# Side-chain chemistry of a minibinder against a bacterial radical SAM protein

This site on a bacterial radical SAM core domain-containing protein mixes exposed hydrophobic loops with charged side chains and open backbone groups. A binder has to cover the nonpolar patches while supplying partners for the polar groups that it shields from water. All structures and binding effects described here come from computation, not from experiment.

Target sequence: MGVYQITYAPQIKEVCLYFDGDCNFRCHGCINKYHPNDIHLNCPSLTKSRKISLSHEQVISLLDPLHPQKVIFLGQEPTTDHQFISLAEILKEKLLTHNILLTNGWKYVDNGAIDEVCVSIKAVSKTLFKDFTGRDNPDRVLANFQKYALNPLLEIRAESIFIPNYIDYKEIDSISRFIANVDANIPYRIDAYIPFPMSWGKDKFRSPTQQEMKMAKKIAEKHLRQVSILTSKTKVKYQVERIF

Starting minibinder, 93 residues: GEEKVMKELEKELKELAKVIGEDLEELEEELKEFVKELKKNKDFKISDLEDYEKELENEPESDVEEGPEADGYGKAALKNLVFAKMAKKILEQ

Co-folded model of the target and the binder:
Amino acid sequence: MGVYQITYAPQIKEVCLYFDGDCNFRCHGCINKYHPNDIHLNCPSLTKSRKISLSHEQVISLLDPLHPQKVIFLGQEPTTDHQFISLAEILKEKLLTHNILLTNGWKYVDNGAIDEVCVSIKAVSKTLFKDFTGRDNPDRVLANFQKYALNPLLEIRAESIFIPNYIDYKEIDSISRFIANVDANIPYRIDAYIPFPMSWGKDKFRSPTQQEMKMAKKIAEKHLRQVSILTSKTKVKYQVERIF
Amino acid sequence: GEEKVMKELEKELKELAKVIGEDLEELEEELKEFVKELKKNKDFKISDLEDYEKELENEPESDVEEGPEADGYGKAALKNLVFAKMAKKILEQ
Repeated sequence: MGVYQITYAPQIKEVCLYFDGDCNFRCHGCINKYHPNDIHLNCPSLTKSRKISLSHEQVISLLDPLHPQKVIFLGQEPTTDHQFISLAEILKEKLLTHNILLTNGWKYVDNGAIDEVCVSIKAVSKTLFKDFTGRDNPDRVLANFQKYALNPLLEIRAESIFIPNYIDYKEIDSISRFIANVDANIPYRIDAYIPFPMSWGKDKFRSPTQQEMKMAKKIAEKHLRQVSILTSKTKVKYQVERIF
Repeated sequence: GEEKVMKELEKELKELAKVIGEDLEELEEELKEFVKELKKNKDFKISDLEDYEKELENEPESDVEEGPEADGYGKAALKNLVFAKMAKKILEQ
């Protein structure tokens, strides 16, 4: 448990803190299982190399000279890590950071050290949610999302993975409708699935096409005012450095 | 053999490690595990790697602004693409 990787984008003063903990989901085709060093990746291979997890003092020592403005808490579900919230409190207190939590939404975080939450809503359909995540139903995530949206001191965003012929147009429509019933102005990002070769032969998912992503965006825009698309072809105009 | 091909690929793996900010030794281990898992898959064909490369190369462009979150997504795709190409070379031995 703890922070096992730190990256920093000096041009925008943003730090990513990657947590090595047990994920409370068992997502089918989880990208984190294969690509542990990306902001959405938390992989068993990195957990096998858990040679060093940083103490709070070590994290502070590494971050203090960087003068970060934002800290993003991510990796293998930060909310399952017992040290996550105390680290967020220290960073906000000592370094005055804007703290952003990326979470699957299963565990609700009620703490003033968190300024922004992005909830990955895997599905709203009970059958798809159970098949995708291994959890019985989405109700806890949906309830927690509503609680976050009611907090006026908290910025909230949502995201979902689009998987053609699986988490598809009908499900994006249903997710978007749910978000809109909470607040149509909540930003929603649709992430293109990145295929894993390891799933070949059983559930061979493919990457969405440009037309499919445009259609998914259009469907979500029927309900929501701020919809965006994330794919592997993002243009990045800054450098990211690995601090640890 | 696989060892000779892995050594030929070491320069490319070192460049990938630099670009995505990962440790070279970890990447080498991950590539070996990836190839090992492909060999276990009875339904796998080498042409599946070619199709996979095309899927990744033909992804649409994002319309989101920059951020470390988005950079990580692109790095994951680059790693997948490079691994697919390298696995093909290894398995063709």

In the starting design, binder helices 2 and 3 surround the target loop bearing Pro197, Met198 and Trp200. The binder loop after helix 3 runs along target residues Ser228 to Val236, and helix 4 reaches toward target Glu14, His35 and Arg189. Each variant is made from the best design so far and compared with it.

## 1. Glu61Asn

Glu61Asn comes out level in the prediction and is not kept. In the binder loop, Glu61 forms a salt bridge with target Lys235, whereas the neutral asparagine only grazes target Ile229, Thr231 and Lys233. A new salt bridge between binder Glu65 and target Lys237 may offset the loss.

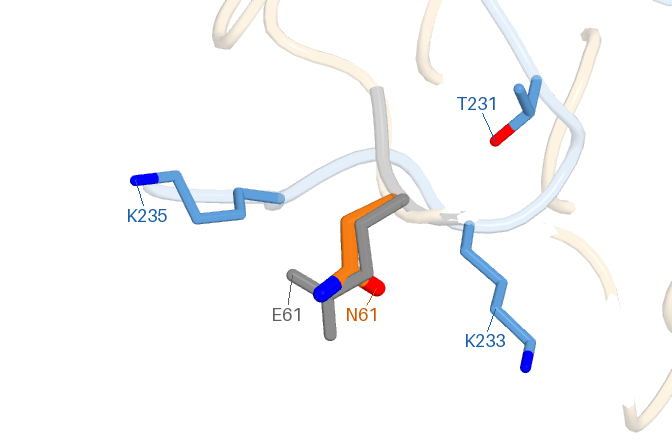
Glu61Asn is shown with the old side chain in gray, the new one in orange, and target Thr231, Lys233 and Lys235 in blue. Throughout, dashed lines are the polar contacts of just the one model drawn; a bond that most other predictions lack is treated as absent in the text.

## 2. Lys79Pro

Lys79Pro is predicted to diminish binding and is dropped. Lys79, in binder helix 4, rests against target His35, while the variant cannot be placed reliably. Proline lacks the amide hydrogen needed for helical hydrogen bonding, so a distorted helix is a plausible cause.

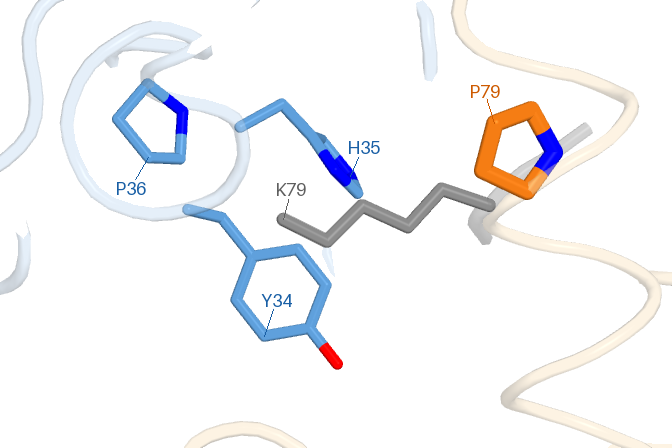
Lys79Pro is laid onto the earlier design's pose, beside target Tyr34, His35 and Pro36.

## 3. Lys79Tyr

Lys79Tyr leaves predicted binding about the same, so lysine stays. The tyrosine keeps the contact with target His35 and extends to target Ile39 and Pro44, without evident benefit. Tolerance of this large ring suggests that proline's difficulty lies in the backbone more than in the lost charge.

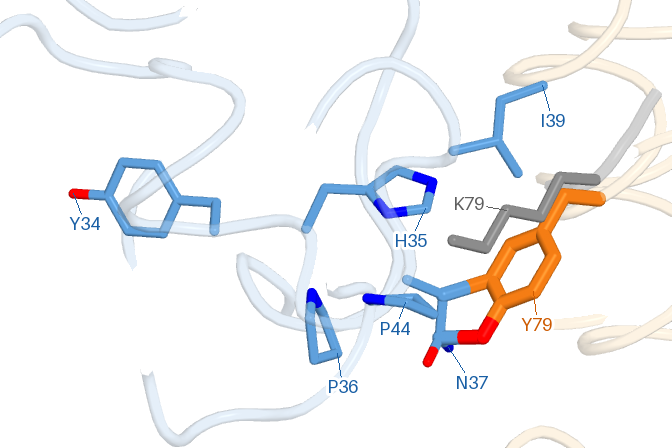
Lys79Tyr appears with target residues including His35, Ile39 and Pro44.

## 4. Leu38Phe/Asp63Thr

Leu38Phe/Asp63Thr comes out behind in the prediction and is set aside. Binder Leu38 lies against target Trp200, and binder Asp63 pairs with target Lys217 and hydrogen-bonds to the backbone of target Ile229. The variant's position is uncertain. Either the lost negative charge or crowding by the larger ring could be responsible.

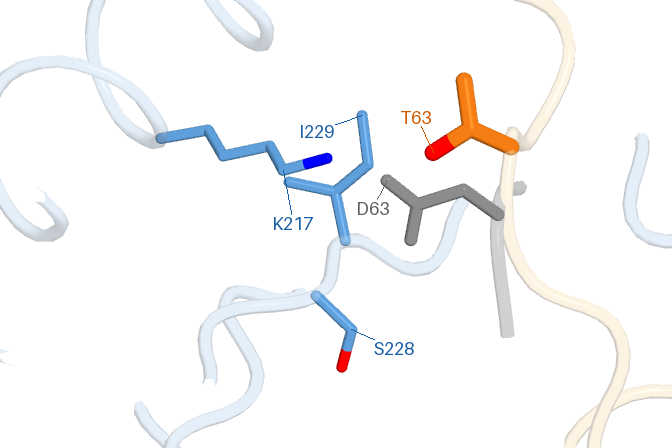
Asp63Thr is shown beside target Lys217, Ser228 and Ile229.

## 5. Phe34Glu/Glu57Tyr/Glu69Leu/Ala77Asp

Phe34Glu/Glu57Tyr/Glu69Leu/Ala77Asp is predicted to diminish binding and is not retained. No dependable arrangement emerges for it. Leucine cannot reproduce the salt bridge from binder Glu69 to target Arg189, and acids now occupy binder positions that lay against target Pro197, Met198 and Ser232. Burying those charges could be costly, but no substitution is tested alone.

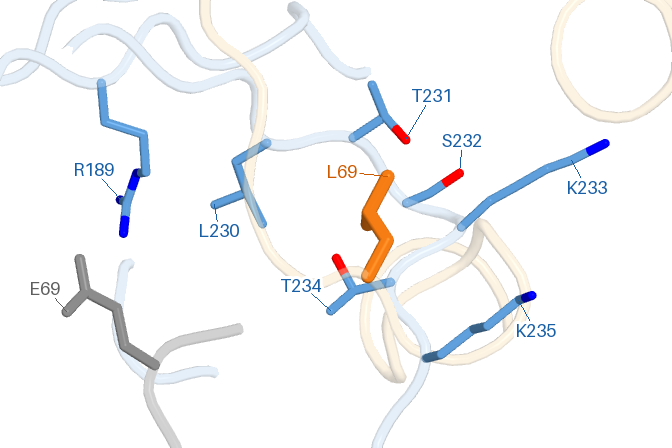
Glu69Leu is laid onto the earlier design's pose, with target Arg189 and Leu230 through Lys235.

## 6. Glu37Val

With Glu37Val the prediction is essentially unchanged, and glutamate remains. Both side chains touch target Met198 from binder helix 2, so a more hydrophobic residue seems to add little here. Elsewhere, binder Glu66 gains a backbone hydrogen bond to target Tyr238, while binder Glu69 loses its salt bridge with target Arg189.

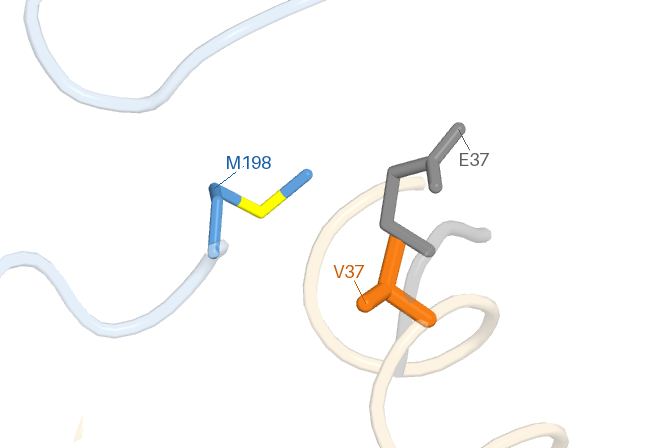
Glu37Val is shown next to target Met198.

## 7. Glu26Gln/Asp48Ser/Leu49Ile/Glu59Ile

Glu26Gln/Asp48Ser/Leu49Ile/Glu59Ile comes out even in the prediction and is not carried forward. Binder Gln26 gains a hydrogen bond to target Ser49, and binder Ser48 and Ile49 still meet target Trp200. Binder Ile59 trades the glutamate's hydrogen bonds with target Ser207 and Ser232 for packing against target Thr231. Those bonds appear replaceable, although opposing effects may cancel.

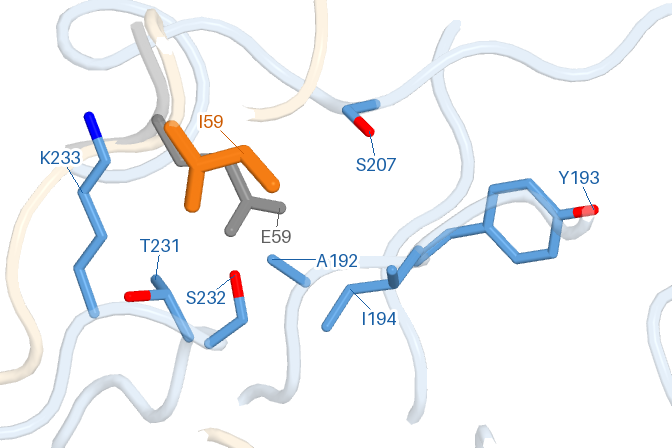
Glu59Ile sits among target residues including Ser207, Thr231, Ser232 and Lys233.

## 8. Glu29Lys/Glu30Phe/Tyr73Asp/Lys75Asp

Glu29Lys/Glu30Phe/Tyr73Asp/Lys75Asp falls behind in the prediction and is discarded. Of the replaced binder residues, only Tyr73 is closely engaged: it hydrogen-bonds to the backbone of target Ala192 and nestles against target Ile194, Leu230, Thr231 and Ser232. The variant's contacts cannot be assigned with confidence. Exchanging that ring for a short, charged side chain is the likeliest cause, though unproven.

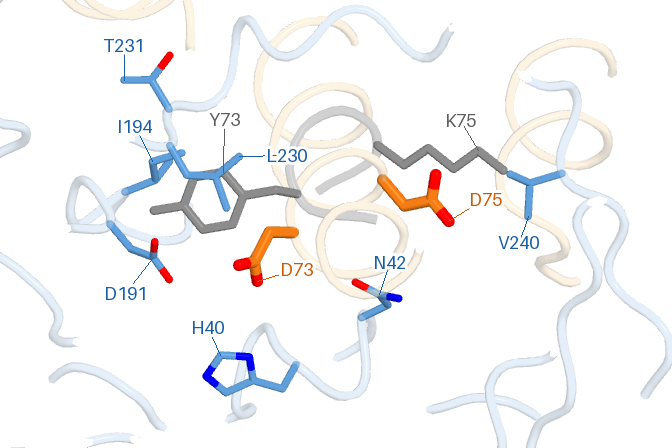
Tyr73Asp/Lys75Asp is shown with target residues including Asp191, Ile194, Leu230 and Val240.

## 9. Glu59Met

Glu59Met is predicted to boost binding and gives the new best design so far. This binder loop position loses its hydrogen bonds to target Ser207 and Ser232, but methionine lies against target Ser207 and Lys233 and keeps the backbone hydrogen bond to the latter. Binder Glu65 also gains a salt bridge with target Lys237. A flexible, uncharged chain is probably cheaper to bury than a carboxylate. Isoleucine brought no net gain here, which could reflect its branched shape or its accompanying substitutions.

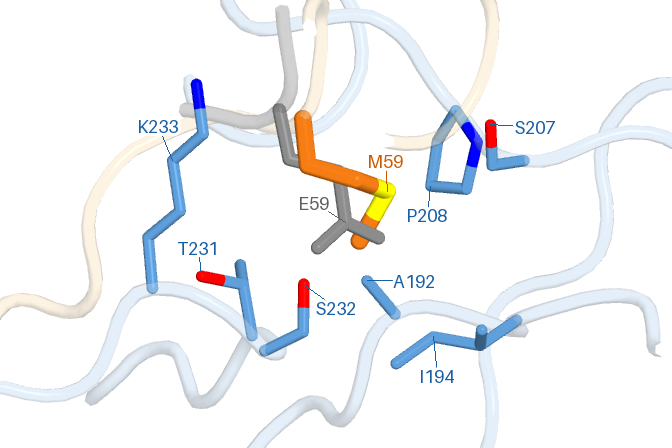
Glu59Met appears among target residues including Ala192, Ser207, Pro208 and Lys233.

## 10. Pro68Ala

Pro68Ala comes out ahead in the prediction and is kept alongside Glu59Met. Near the start of binder helix 4, proline sits against target Ala9, Glu14 and Cys16, whereas alanine makes a backbone hydrogen bond to target Glu14. Removing the proline ring frees an amide hydrogen, which probably enables this bond. The gain comes despite a lost hydrogen bond between binder Ser62 and target Thr234.

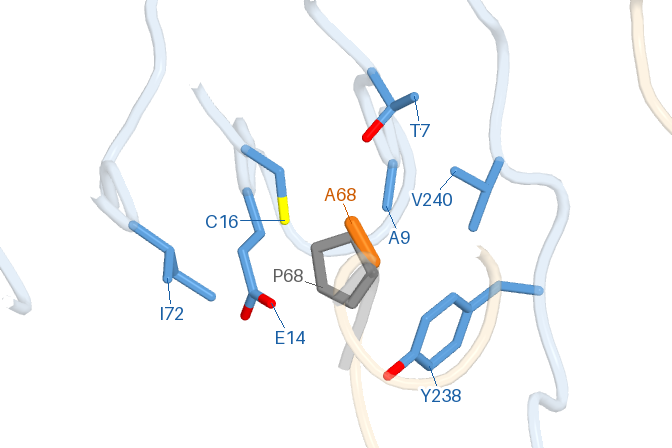
Pro68Ala is shown with target residues including Ala9, Glu14 and Cys16.

## 11. Glu26Asp/Met59Trp/Val64Thr/Asp71Ile

Glu26Asp/Met59Trp/Val64Thr/Asp71Ile comes out far behind in the prediction and is rejected. Beforehand, binder Glu26 pairs with target Arg50, Met59 meets target Ser207 and Thr231, Val64 meets target Ser228, and Asp71 meets target Val236 and Val240. The variant has no trustworthy placement. Tryptophan may be too bulky for the space that methionine fills, but any of the substitutions could contribute.

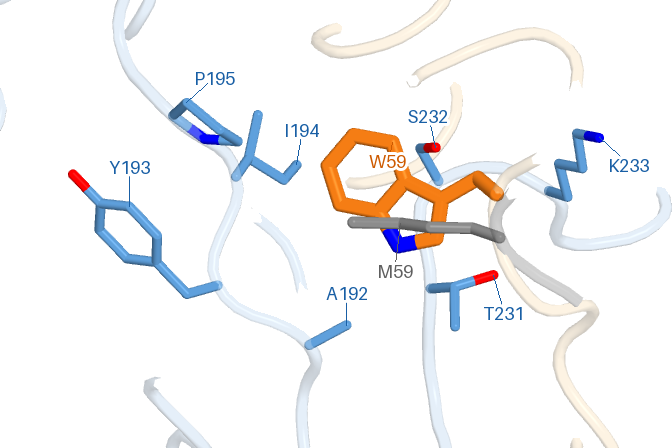
Met59Trp is shown with target Ala192 through Pro195 and Thr231 through Lys233.

## 12. Phe34Gly

Phe34Gly is predicted to boost binding and is carried forward. The phenylalanine in binder helix 2 covers target Pro197 and Met198, while glycine scarcely reaches the methionine. Other binder residues gain contacts: Glu30 with target Phe196, Leu38 with target Met198, and the Leu56 backbone with target Ser232. Glycine's own contacts do not explain the result; removing the ring may let neighboring residues settle against the target.

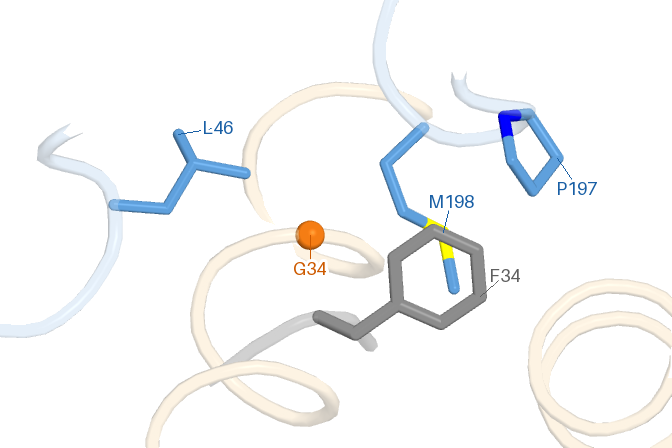
Phe34Gly appears beside target Leu46, Pro197 and Met198.

## 13. Glu37Trp/Tyr73Ser

Glu37Trp/Tyr73Ser is predicted to diminish binding sharply and is dropped. Binder position 37 exchanges a salt bridge with target Lys202 for contact with target Ser199. Binder Ser73 touches only target Leu230, losing the tyrosine's packing against target Ile39, Ile194 and Thr231 and its hydrogen bond to the target Ala192 backbone. This again suggests that the tyrosine matters, although the lost salt bridge may share the blame.

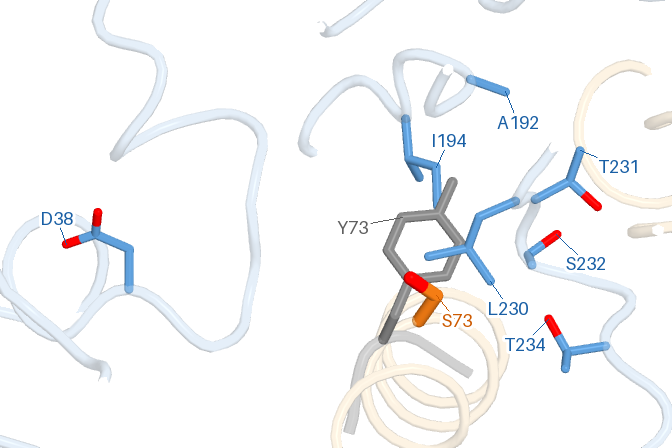
Tyr73Ser is shown among target residues including Ala192, Ile194, Leu230 and Thr231.

## 14. Glu55Asn/Glu66Asn

Glu55Asn/Glu66Asn comes out ahead in the prediction, and both substitutions are adopted. In binder helix 3, Glu55 hardly engages the target, while Asn55 hydrogen-bonds to the backbone of target Pro208. In the binder loop, Glu66 bonds to the backbone of target Lys235, and Asn66 also reaches that of target Lys237 and Tyr238. Unlike a carboxylate, an amide both donates and accepts hydrogen bonds, which may suit exposed backbone. The separate contributions are unknown.

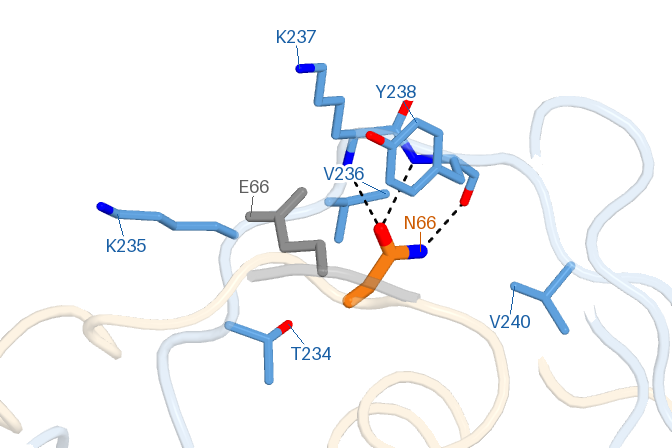
Glu66Asn lies beside target Thr234 through Tyr238 and Val240.

## 15. Glu61Asp

Glu61Asp makes no appreciable difference to predicted binding and is not kept. Either acid only brushes target Ile229, Thr231, Lys233 and Lys235. Together with the earlier asparagine result, this suggests that the side chain at binder position 61 contributes little.

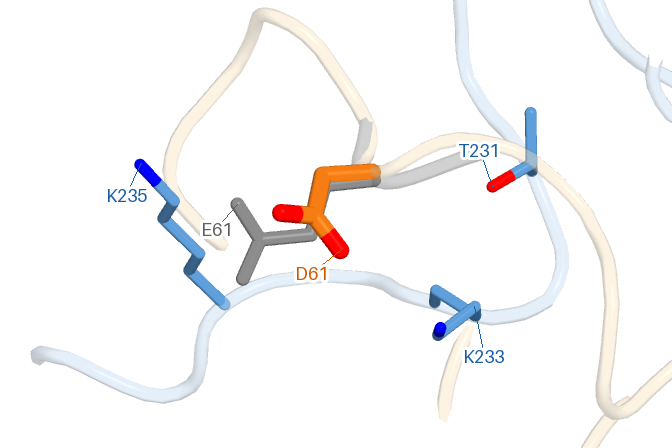
Glu61Asp is shown near target Thr231, Lys233 and Lys235.

## 16. Glu26His

Glu26His draws level with the best design so far in the prediction, so glutamate stays. Binder Glu26 makes only glancing contact with target Thr47 and Lys48, and histidine finds no lasting partner. There appears to be little here for the substitution to disturb.

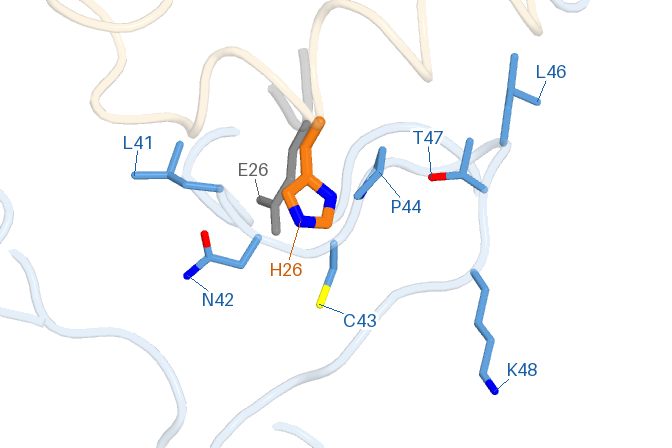
Glu26His appears with target residues including Leu46, Thr47 and Lys48.

## 17. Glu22Arg/Asn55Thr/Lys75Arg/Asn80Ala

Glu22Arg/Asn55Thr/Lys75Arg/Asn80Ala is predicted to boost binding and is kept in full. Binder Arg22 replaces a weakly engaged glutamate, touching target Asn37 and forming a salt bridge with target Asp38, although it approaches the like charge of target Arg242. Binder Glu26 now pairs with that target arginine.

The other binder positions trade hydrogen bonds to the target backbone for packing: Thr55 against target Ser207, Arg75 against target Val236 and Val240, and Ala80 against target Leu41. Better charge pairing and added packing may both help, but no single substitution can be credited.

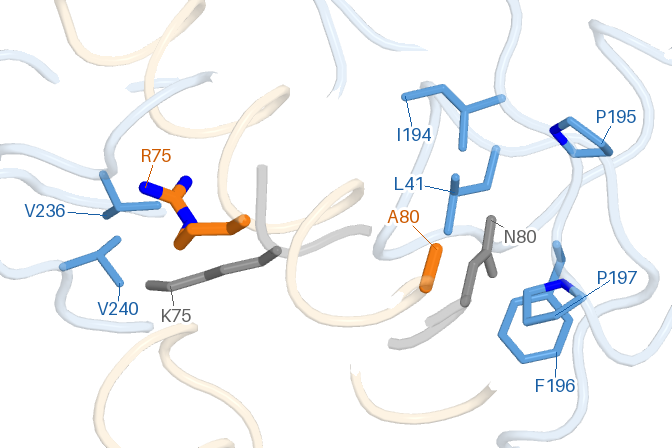
Asn80Ala/Lys75Arg is shown with target residues including Leu41, Pro195, Val236 and Val240.

## The resulting design

Variant 17 is the best overall and comes out far ahead of the start in the prediction, with a confidently modelled interface. Relative to the start, it carries Glu22Arg/Phe34Gly/Glu55Thr/Glu59Met/Glu66Asn/Pro68Ala/Lys75Arg/Asn80Ala.

Final sequence: GEEKVMKELEKELKELAKVIGRDLEELEEELKEGVKELKKNKDFKISDLEDYEKTLENMPESDVENGAEADGYGRAALKALVFAKMAKKILEQ

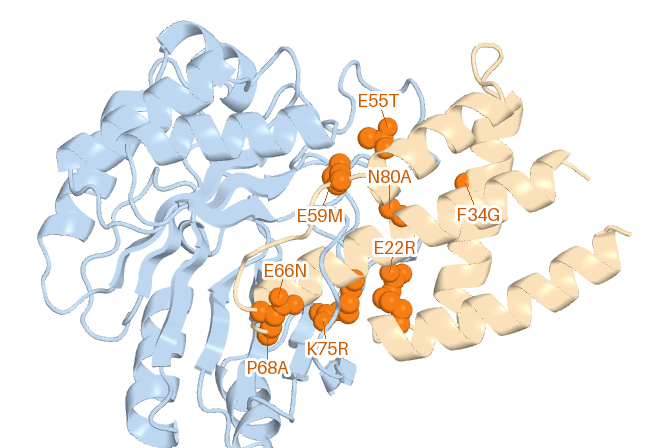
The whole final complex shows the target in pale blue and the binder in pale orange, with side chains that differ from the start as orange spheres.

## What this target wants from a binder

The predictions favor a binder loop that follows the target backbone from Ile229 to Lys235, with short polar residues such as binder Ser62, Asp63 and Asn66 supplying hydrogen bonds. They favor flexible, uncharged methionine at binder position 59 and alanine at 68, whose backbone can bond to target Glu14. Binder Tyr73 appears to be an anchor, combining packing against target Ile194 and Leu230 with hydrogen bonds to the target backbone.

Around this core, binder Leu38, Phe44 and Tyr52 cover the target's hydrophobic Pro195 to Trp200 loop, yet glycine is preferred to phenylalanine at binder position 34. The favored design also pairs binder Arg22, Glu26, Glu37, Asp63 and Glu69 with target Asp38, Arg242, Lys202, Lys217 and Arg189, respectively. Binder position 61 tolerates the polar alternatives tried.

The predictions disfavor proline in binder helix 4 at both positions examined. With less certainty, because the evidence comes from combined substitutions, they also argue against shrinking binder Tyr73, placing tryptophan at binder position 59, or removing the charges of binder Asp63 and Glu69.